Q: The target is the ribosome-associated translation inhibitor RaiA from Bacteroidota, and the binder is an 89-residue minibinder.

Target sequence: MRIIIETPDFKASPSLKTFIESKVAKLEKLHKGIISAEITLEIDVKKTKEVIRCTLILNIPGKDEYVKASSSIFEDAILKAVEAAQRRLRIRKTQTLLDRKKGVKVKSR

Starting design: GSYNNYKLTLTEKEAEELLKLVKKEDPKAQIFLLDKKGKLKYHVDSAEEVKEVFKKIKGAKKLKIKVVGKISEKEFERLVKEAKELAKQ

In silico complex, binder last:
């Protein structure tokens, strides 16, 4: 699984990149077919406060998974996004099992 | 309990010491060094990373520092004073 990190509003430190990689790598344990995970961290300053927006896109044959999370800080936004992706992957795994029992194949991309 | 934003201009040594004190008070605090024009932000999470940013920005004696964390203004002022004292050698 390839991990792609984008930070359009700042230069991410090596420590932040290592944190992201360690948390996102856990997603591969839930789905071995993940080709890539693209994480985008944005700092939105349009309001009175800065908000961190974390977008996580999992490129998976058949259907990509897409999650967003927000927080005042990187760690919380990243963890929220990873947790949402884990939930999506668990649901997807259950649906794949049900489709195989019914003889319905999961569509490939 | 809410996150506050602090901006100040520090030398490399002052920034290193402030980062250590801030991280001790709030380990999840986010610290950025800004280039001389204030446009490019470098996230830093250790004194070593502060040193590397100052090396990248040639001729910088002081840089603007942005701190985001759960630290009251009174506590932050105390940490800045302590960092400046520790940076004196």
């Amino acid at each position: 699984m390839r991990i792609i990190i984008e930070t359009p509003d700042f230069k991410a430190s090596p420590s932040l990149k290592t944190f992201i990689e360690s948390k996102v790598a856990k997603l591969e344990k839930l789905h071995k077919g993940i080709i890539s995970a693209e994480i985008t961290l944005e700092i939105d300053v349009k309001k009175t406060k800065e908000v961190i927006r974390c977008t996580l896109i999992l490129n998976i044959p058949g259907k990509d998974e897409y999650v967003k999370a927000s927080s005042s800080i990187f760690e919380d936004a990243i963890l929220k996004a990873v947790e949402a992706a884990q939930r999506r992957l668990r649901i997807r795994k259950t649906q794949t099992l049900l489709d195989r029992k019914k003889g319905v194949k999961v569509k490939s991309r | 309990g809410s996150y506050n934003n602090y901006k100040l201009t520090l030398t490399e040594k002052e920034a290193e010491e402030l980062l250590k004190l801030v991280k001790k008070e709030d380990p999840k605090a986010q610290i950025f060094l800004l280039d001389k024009k204030g446009k490019l932000k470098y996230h830093v999470d250790s004194a070593e990373e502060v040193k590397e940013v100052f090396k990248k920005i040639k001729g910088a004696k002081k840089l603007k520092i942005k701190v985001v964390g759960k630290i009251s203004e009174k506590e932050f002022e105390r940490l800045v004073k302590e960092a400046k004292e520790l940076a004196k050698q």

How does this design sit on the target?

A: All structures and binding effects here are computed predictions, not experimental measurements. The binder's Phe32 and His43 rest against a hydrophobic patch formed by target Phe10, Leu16, Ile43 and Phe74. Binder Lys41 and His43 form backbone hydrogen bonds with target Lys11, and binder Glu49 hydrogen-bonds to target Ser15.

Elsewhere, binder Tyr3, Lys28 and Gln30 gather around target Ile73. Salt bridges join binder Lys28 to target Asp76 and binder Lys66 to target Glu50. Each round is compared with the parent sequence, meaning the best design so far.

Q: What does E49D do in the binder's second helix?

A: It is expected to make little difference, so the parent sequence stays. The shorter aspartate loses the hydrogen bonds to target Ser15 and only grazes Pro14. Binder Asp45 picks up a hydrogen bond to that serine, which may compensate.

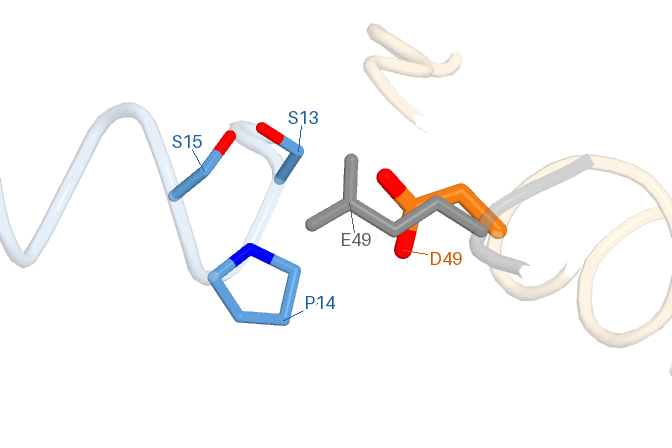
E49D beside target Ser13, Pro14 and Ser15, with the old side chain gray, the new one orange and target residues blue. Here and below, any dashes link polar atoms that lie close in one sampled model; only those that persist from model to model count as bonds in the text.

Q: What about N5P, in a loop near the binder's N-terminus?

A: This edit is expected to hurt and is dropped. Asn5 only brushes target Glu50, and proline makes no lasting contact, so the effect seems indirect. Binder Tyr3 leaves target Ser72 and Ile73, and binder Lys28 loses its salt bridge. A new hydrogen bond from binder Gln30 to the backbone of target Ser72 apparently does not cover those losses.

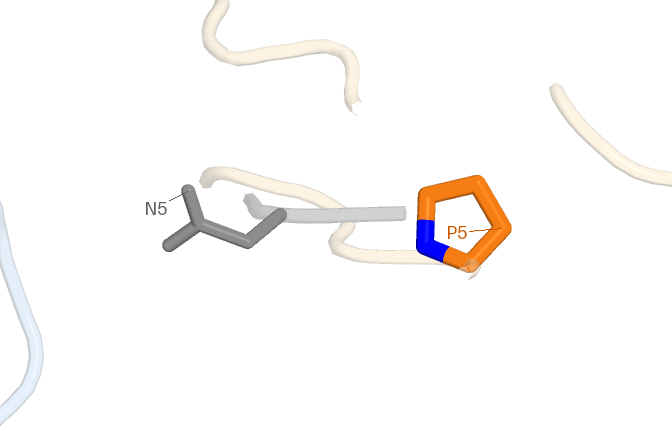
N5P, with the old binder laid onto the new pose and no target residue close enough to draw.

Q: How does Y42V+D45E fare?

A: It is expected to be a far weaker binder, and neither edit is kept. Both loop positions retain their partners, Val42 against target Lys11 and Glu45 against target Ser15. However, binder Glu49 loses its hold on target Pro14 and the Ser15 backbone, and binder Lys28 loses its salt bridge. A longer acid at position 45 might crowd or repel Glu49, but the two edits cannot be separated.

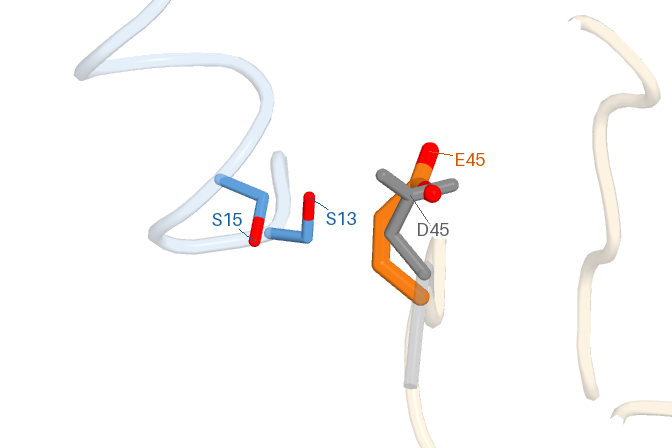
D45E with target Ser13 and Ser15.

Q: And S46N+K56E?

A: The pair is expected to help, giving a new parent sequence. Neither old residue has a stable contact with the target. Now Asn46, in a loop, hydrogen-bonds to target Ser15, while Glu56, in the second helix, forms a salt bridge with target Lys11. Asparagine reaches farther than serine, and the charge reversal replaces possible repulsion with attraction. Either or both could account for the gain.

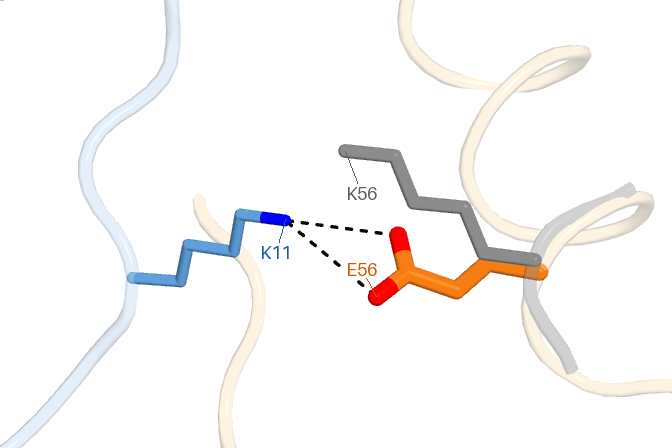
K56E with target Lys11.

Q: What happens with E49Q+K66E?

A: That is expected to hurt badly, so it is discarded. Gln49 only skims target Ser13 through Ser15, without the glutamate's hydrogen bonds, and binder Asn46 loses its bond too. On the binder's third strand, Glu66 puts a negative charge beside target Glu50, where lysine makes a salt bridge. The bridge from binder Lys28 also goes. Both edits plausibly cost something, in unknown shares.

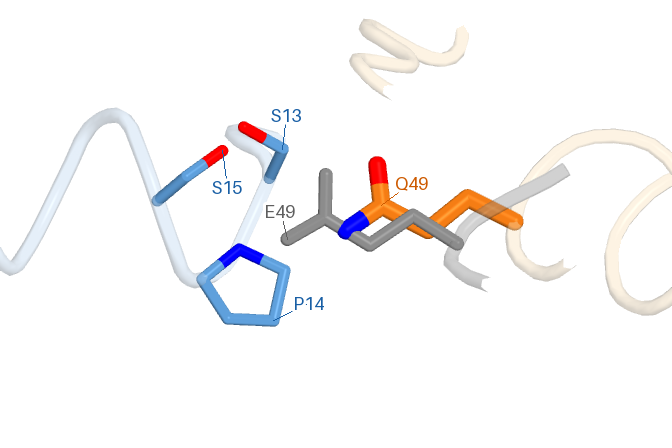
E49Q alongside target Ser13, Pro14 and Ser15.

Q: What is the prediction for F32A+V44I?

A: A much weaker binder is expected, and the parent sequence stands. Phe32 reaches from the second strand to target Phe10, Ile43 and Phe74, whereas alanine is too small to meet them. Binder Leu40 moves onto that patch without rescuing the design. Ile44 loses the valine's faint contact with target Ser13, and binder Lys28 loses its salt bridge. The missing aromatic ring is the likelier cause, though this round does not isolate it.

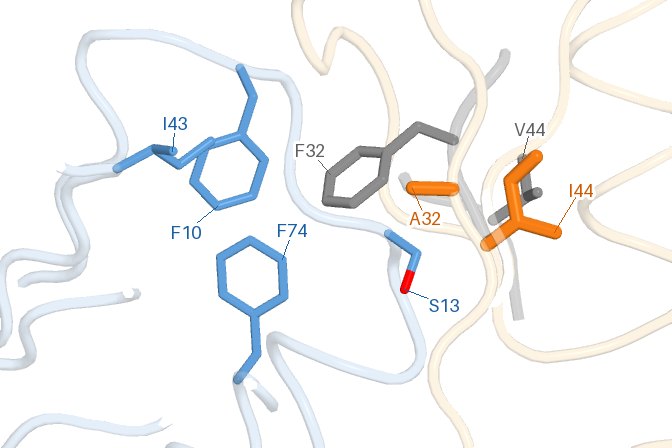
F32A+V44I with target Phe10, Ser13, Ile43 and Phe74.

Q: How about E56N?

A: Binding is expected to stay about the same, so Glu56 remains. Asparagine gives up the salt bridge to target Lys11 at no clear cost. This suggests that the earlier gain owes more to binder Asn46, or to removing Lys56, than to the bridge itself.

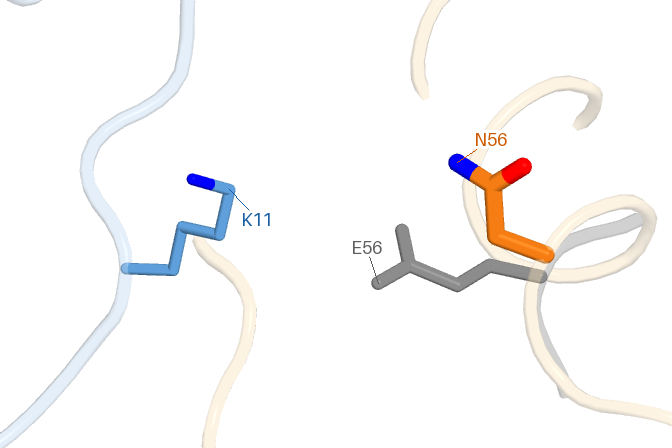
E56N with target Lys11.

Q: What does H43F do in the binder loop that runs along the target?

A: It is expected to hurt greatly and is not kept. Phenylalanine preserves the backbone bond with target Lys11 and still lies against Phe10, Leu16 and Phe74. It loses the contact and hydrogen bond with target Ser13, however. Elsewhere, binder Gln30 gains a bond to the target Ser72 backbone and binder Lys28 loses its salt bridge. Histidine probably suits this spot because one ring serves both the hydrophobic patch and its polar rim.

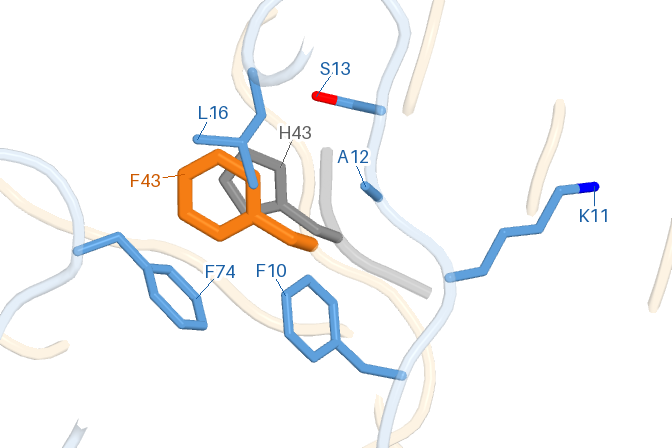
H43F among target Phe10, Lys11, Ala12, Ser13, Leu16 and Phe74.

Q: And K41P, in the same loop?

A: This is expected to be a stronger binder, and it becomes the parent sequence. Proline gives up a salt bridge that Lys41 makes with target Glu50 at this stage, but stays against target Phe10. The backbone bond with target Lys11 survives, since proline's carbonyl can still accept a hydrogen bond. Binder Leu40 also settles against target Asp9 and Phe10. Proline's restricted backbone may hold the loop in a shape that fits.

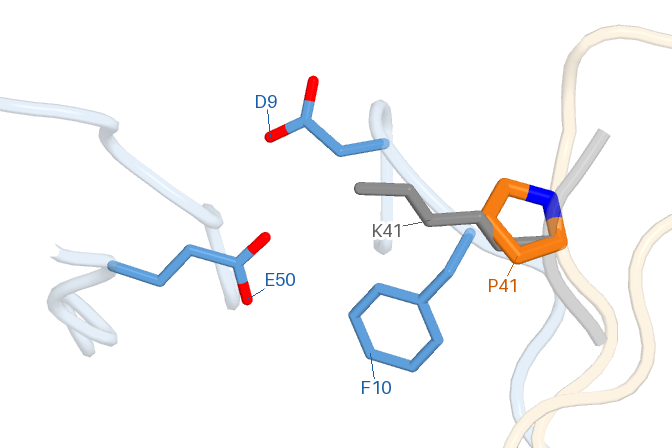
K41P with target Asp9, Phe10 and Glu50.

Q: What does N5P do on this parent sequence?

A: Here it is expected to help, and it is carried forward. As before, Pro5 has no lasting target contact, binder Tyr3 leaves target Ser72 and Ile73, and binder Gln30 gains a bond to the target Ser72 backbone. This time, losing the binder's Lys28 salt bridge is not part of the price. That may matter, but the contacts do not fully explain the reversal.

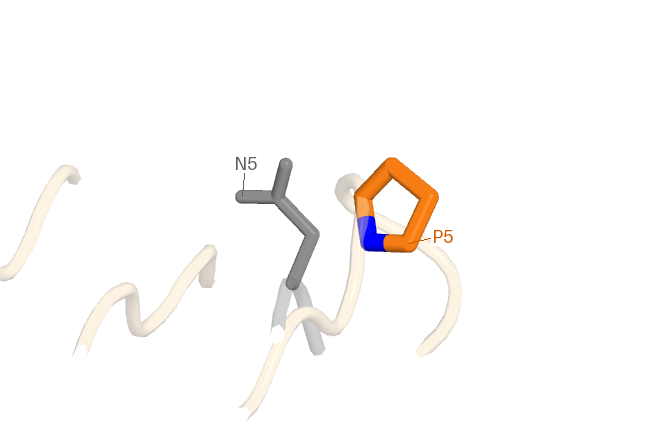
N5P on this parent sequence, with the old binder overlaid on the new pose and no target residue near enough to show.

Q: How does L40K+D45N compare?

A: It is expected to be a weaker binder, so both loop edits are dropped. Lys40 still lies against target Asp9 and Phe10, and Asn45 hydrogen-bonds to target Ser15. The visible loss is at binder Gln30, which lets go of target Ile73 and the backbones of Ser72 and Phe74. Which edit causes that is unclear.

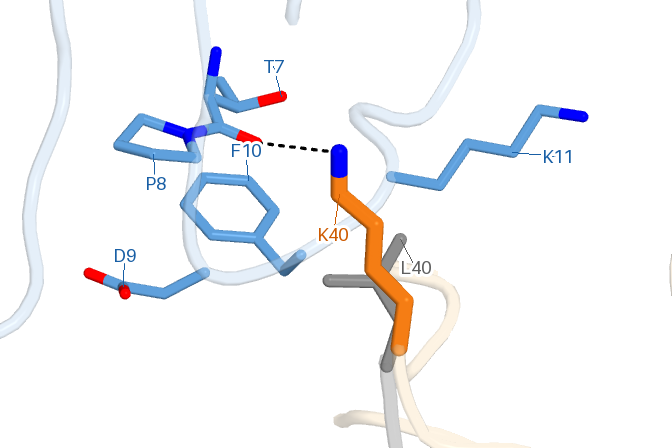
L40K with target Thr7, Pro8, Asp9, Phe10 and Lys11.

Q: What about Q30M, on the binder's second strand?

A: No real change in binding is expected, and Gln30 stays. Methionine cannot keep the hydrogen bonds to the target backbone, but it holds target Ile73 and Phe74 and reaches Ile52 as well. Binder Lys28 regains its bridge to target Asp76, and binder Val68 meets target Glu50. These gains seem to balance the lost bonds.

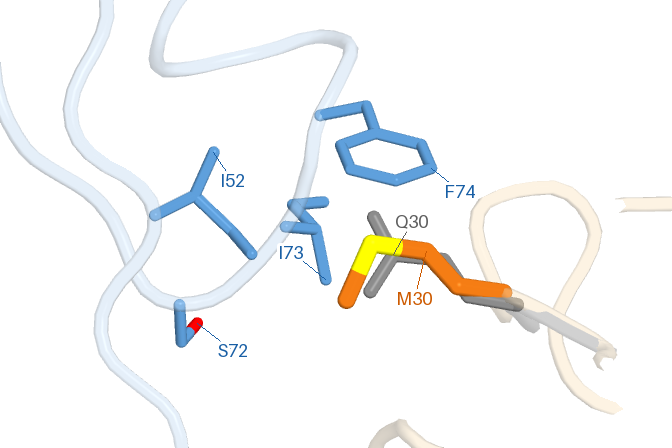
Q30M with target Ile52, Ser72, Ile73 and Phe74.

Q: What comes of E49H?

A: The edit is expected to hurt severely and is set aside. Histidine touches target Pro14 but makes neither hydrogen bond to Ser15. Those residues begin a target helix, where exposed backbone NH groups tend to favor a carboxylate. Binder Asp45 gains bonds to target Ser13 and Ser15, yet binder Gln30 loses its backbone bonds and its contact with target Ile73, so the damage may extend across the interface.

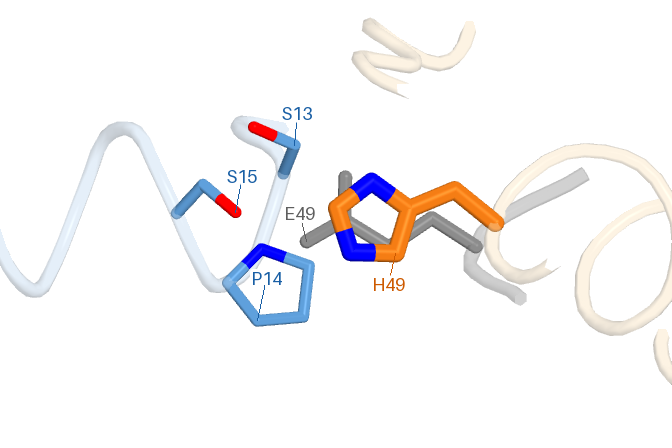
E49H with target Ser13, Pro14 and Ser15.

Q: And Q30E?

A: A weaker binder is expected, leaving the parent sequence unchanged. Glutamate touches only target Phe74, losing Ile73 and the backbone hydrogen bonds. It has neither glutamine's amide donor nor methionine's hydrophobic tip, which may leave it poorly matched to this surface.

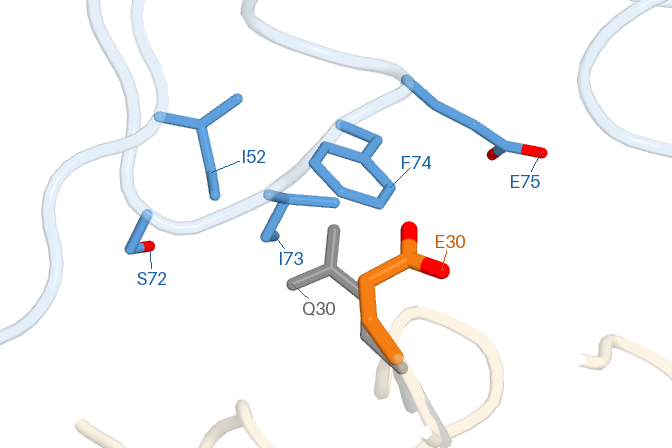
Q30E with target Ile52, Ser72, Ile73, Phe74 and Glu75.

Q: How does Q30N+L40K turn out?

A: Together they are expected to hurt, and neither is kept. Asn30 has an amide but seems too short to use it, retaining only the contact with target Phe74. Lys40 again preserves the contacts with target Asp9 and Phe10. The losses point to position 30, although L40K appears in another unfavorable pair and may contribute.

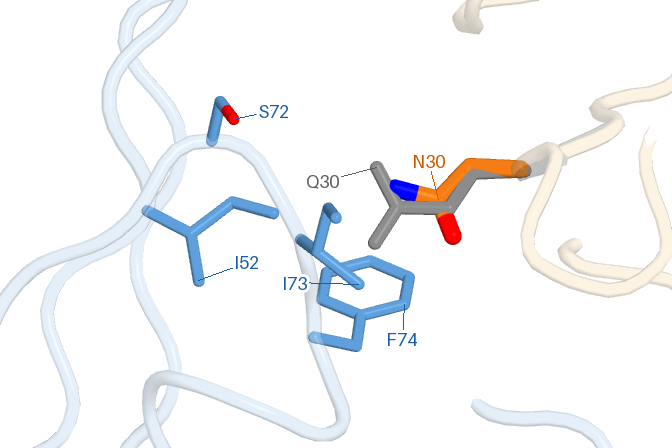
Q30N with target Ile52, Ser72, Ile73 and Phe74.

Q: What does V68I do on the binder's third strand?

A: It is expected to be roughly neutral, so Val68 stays. The larger isoleucine rests against target Glu50, which valine hardly reaches. A little more hydrocarbon beside a charged residue probably offers little.

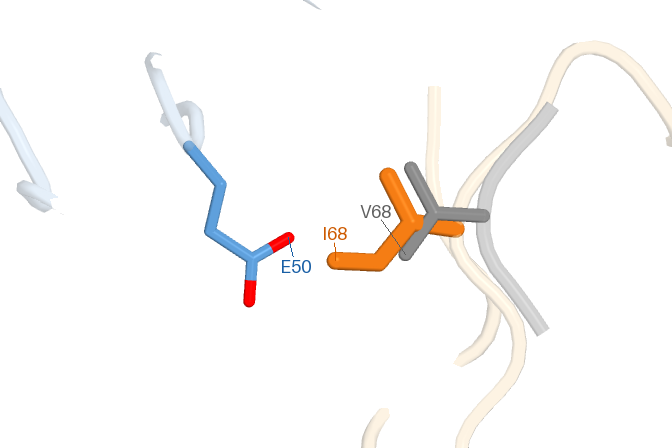
V68I with target Glu50.

Q: Which design is best overall?

A: The one carrying N5P+K41P+S46N+K56E. It is expected to be a far stronger binder than the starting design, and its interface is predicted with confidence.

Final design: GSYNPYKLTLTEKEAEELLKLVKKEDPKAQIFLLDKKGKLPYHVDNAEEVKEVFKEIKGAKKLKIKVVGKISEKEFERLVKEAKELAKQ

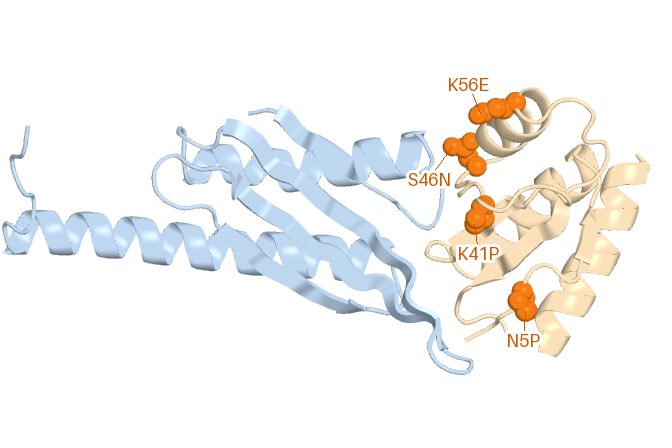
The whole final complex, with the target pale blue, the binder pale orange and side chains that differ from the start as orange spheres.

Q: What does this target want from a binder?

A: The predictions favor covering target Phe10 and Phe74 while satisfying the polar groups around them. On the binder, that means a large hydrophobic ring at 32, histidine at 43 to bond with target Ser13, and proline at 41 in a loop that pairs with the target Lys11 backbone, with Leu40 alongside. Position 30 does best with a long, uncharged side chain, glutamine or methionine. Near target Ser15, the predictions favor an acid at binder position 49, with Asn46 as a further partner. Binder position 56 accepts glutamate or asparagine, Lys66 complements target Glu50, and the value of binder Pro5 depends on the surrounding sequence.

The predictions argue against phenylalanine at 43, histidine at 49 and glutamate at 30. Less certainly, because those edits come in pairs, they also disfavor shrinking 30 or 32, lysine at 40, glutamine at 49, an acid at 66, and valine at 42 with glutamate at 45.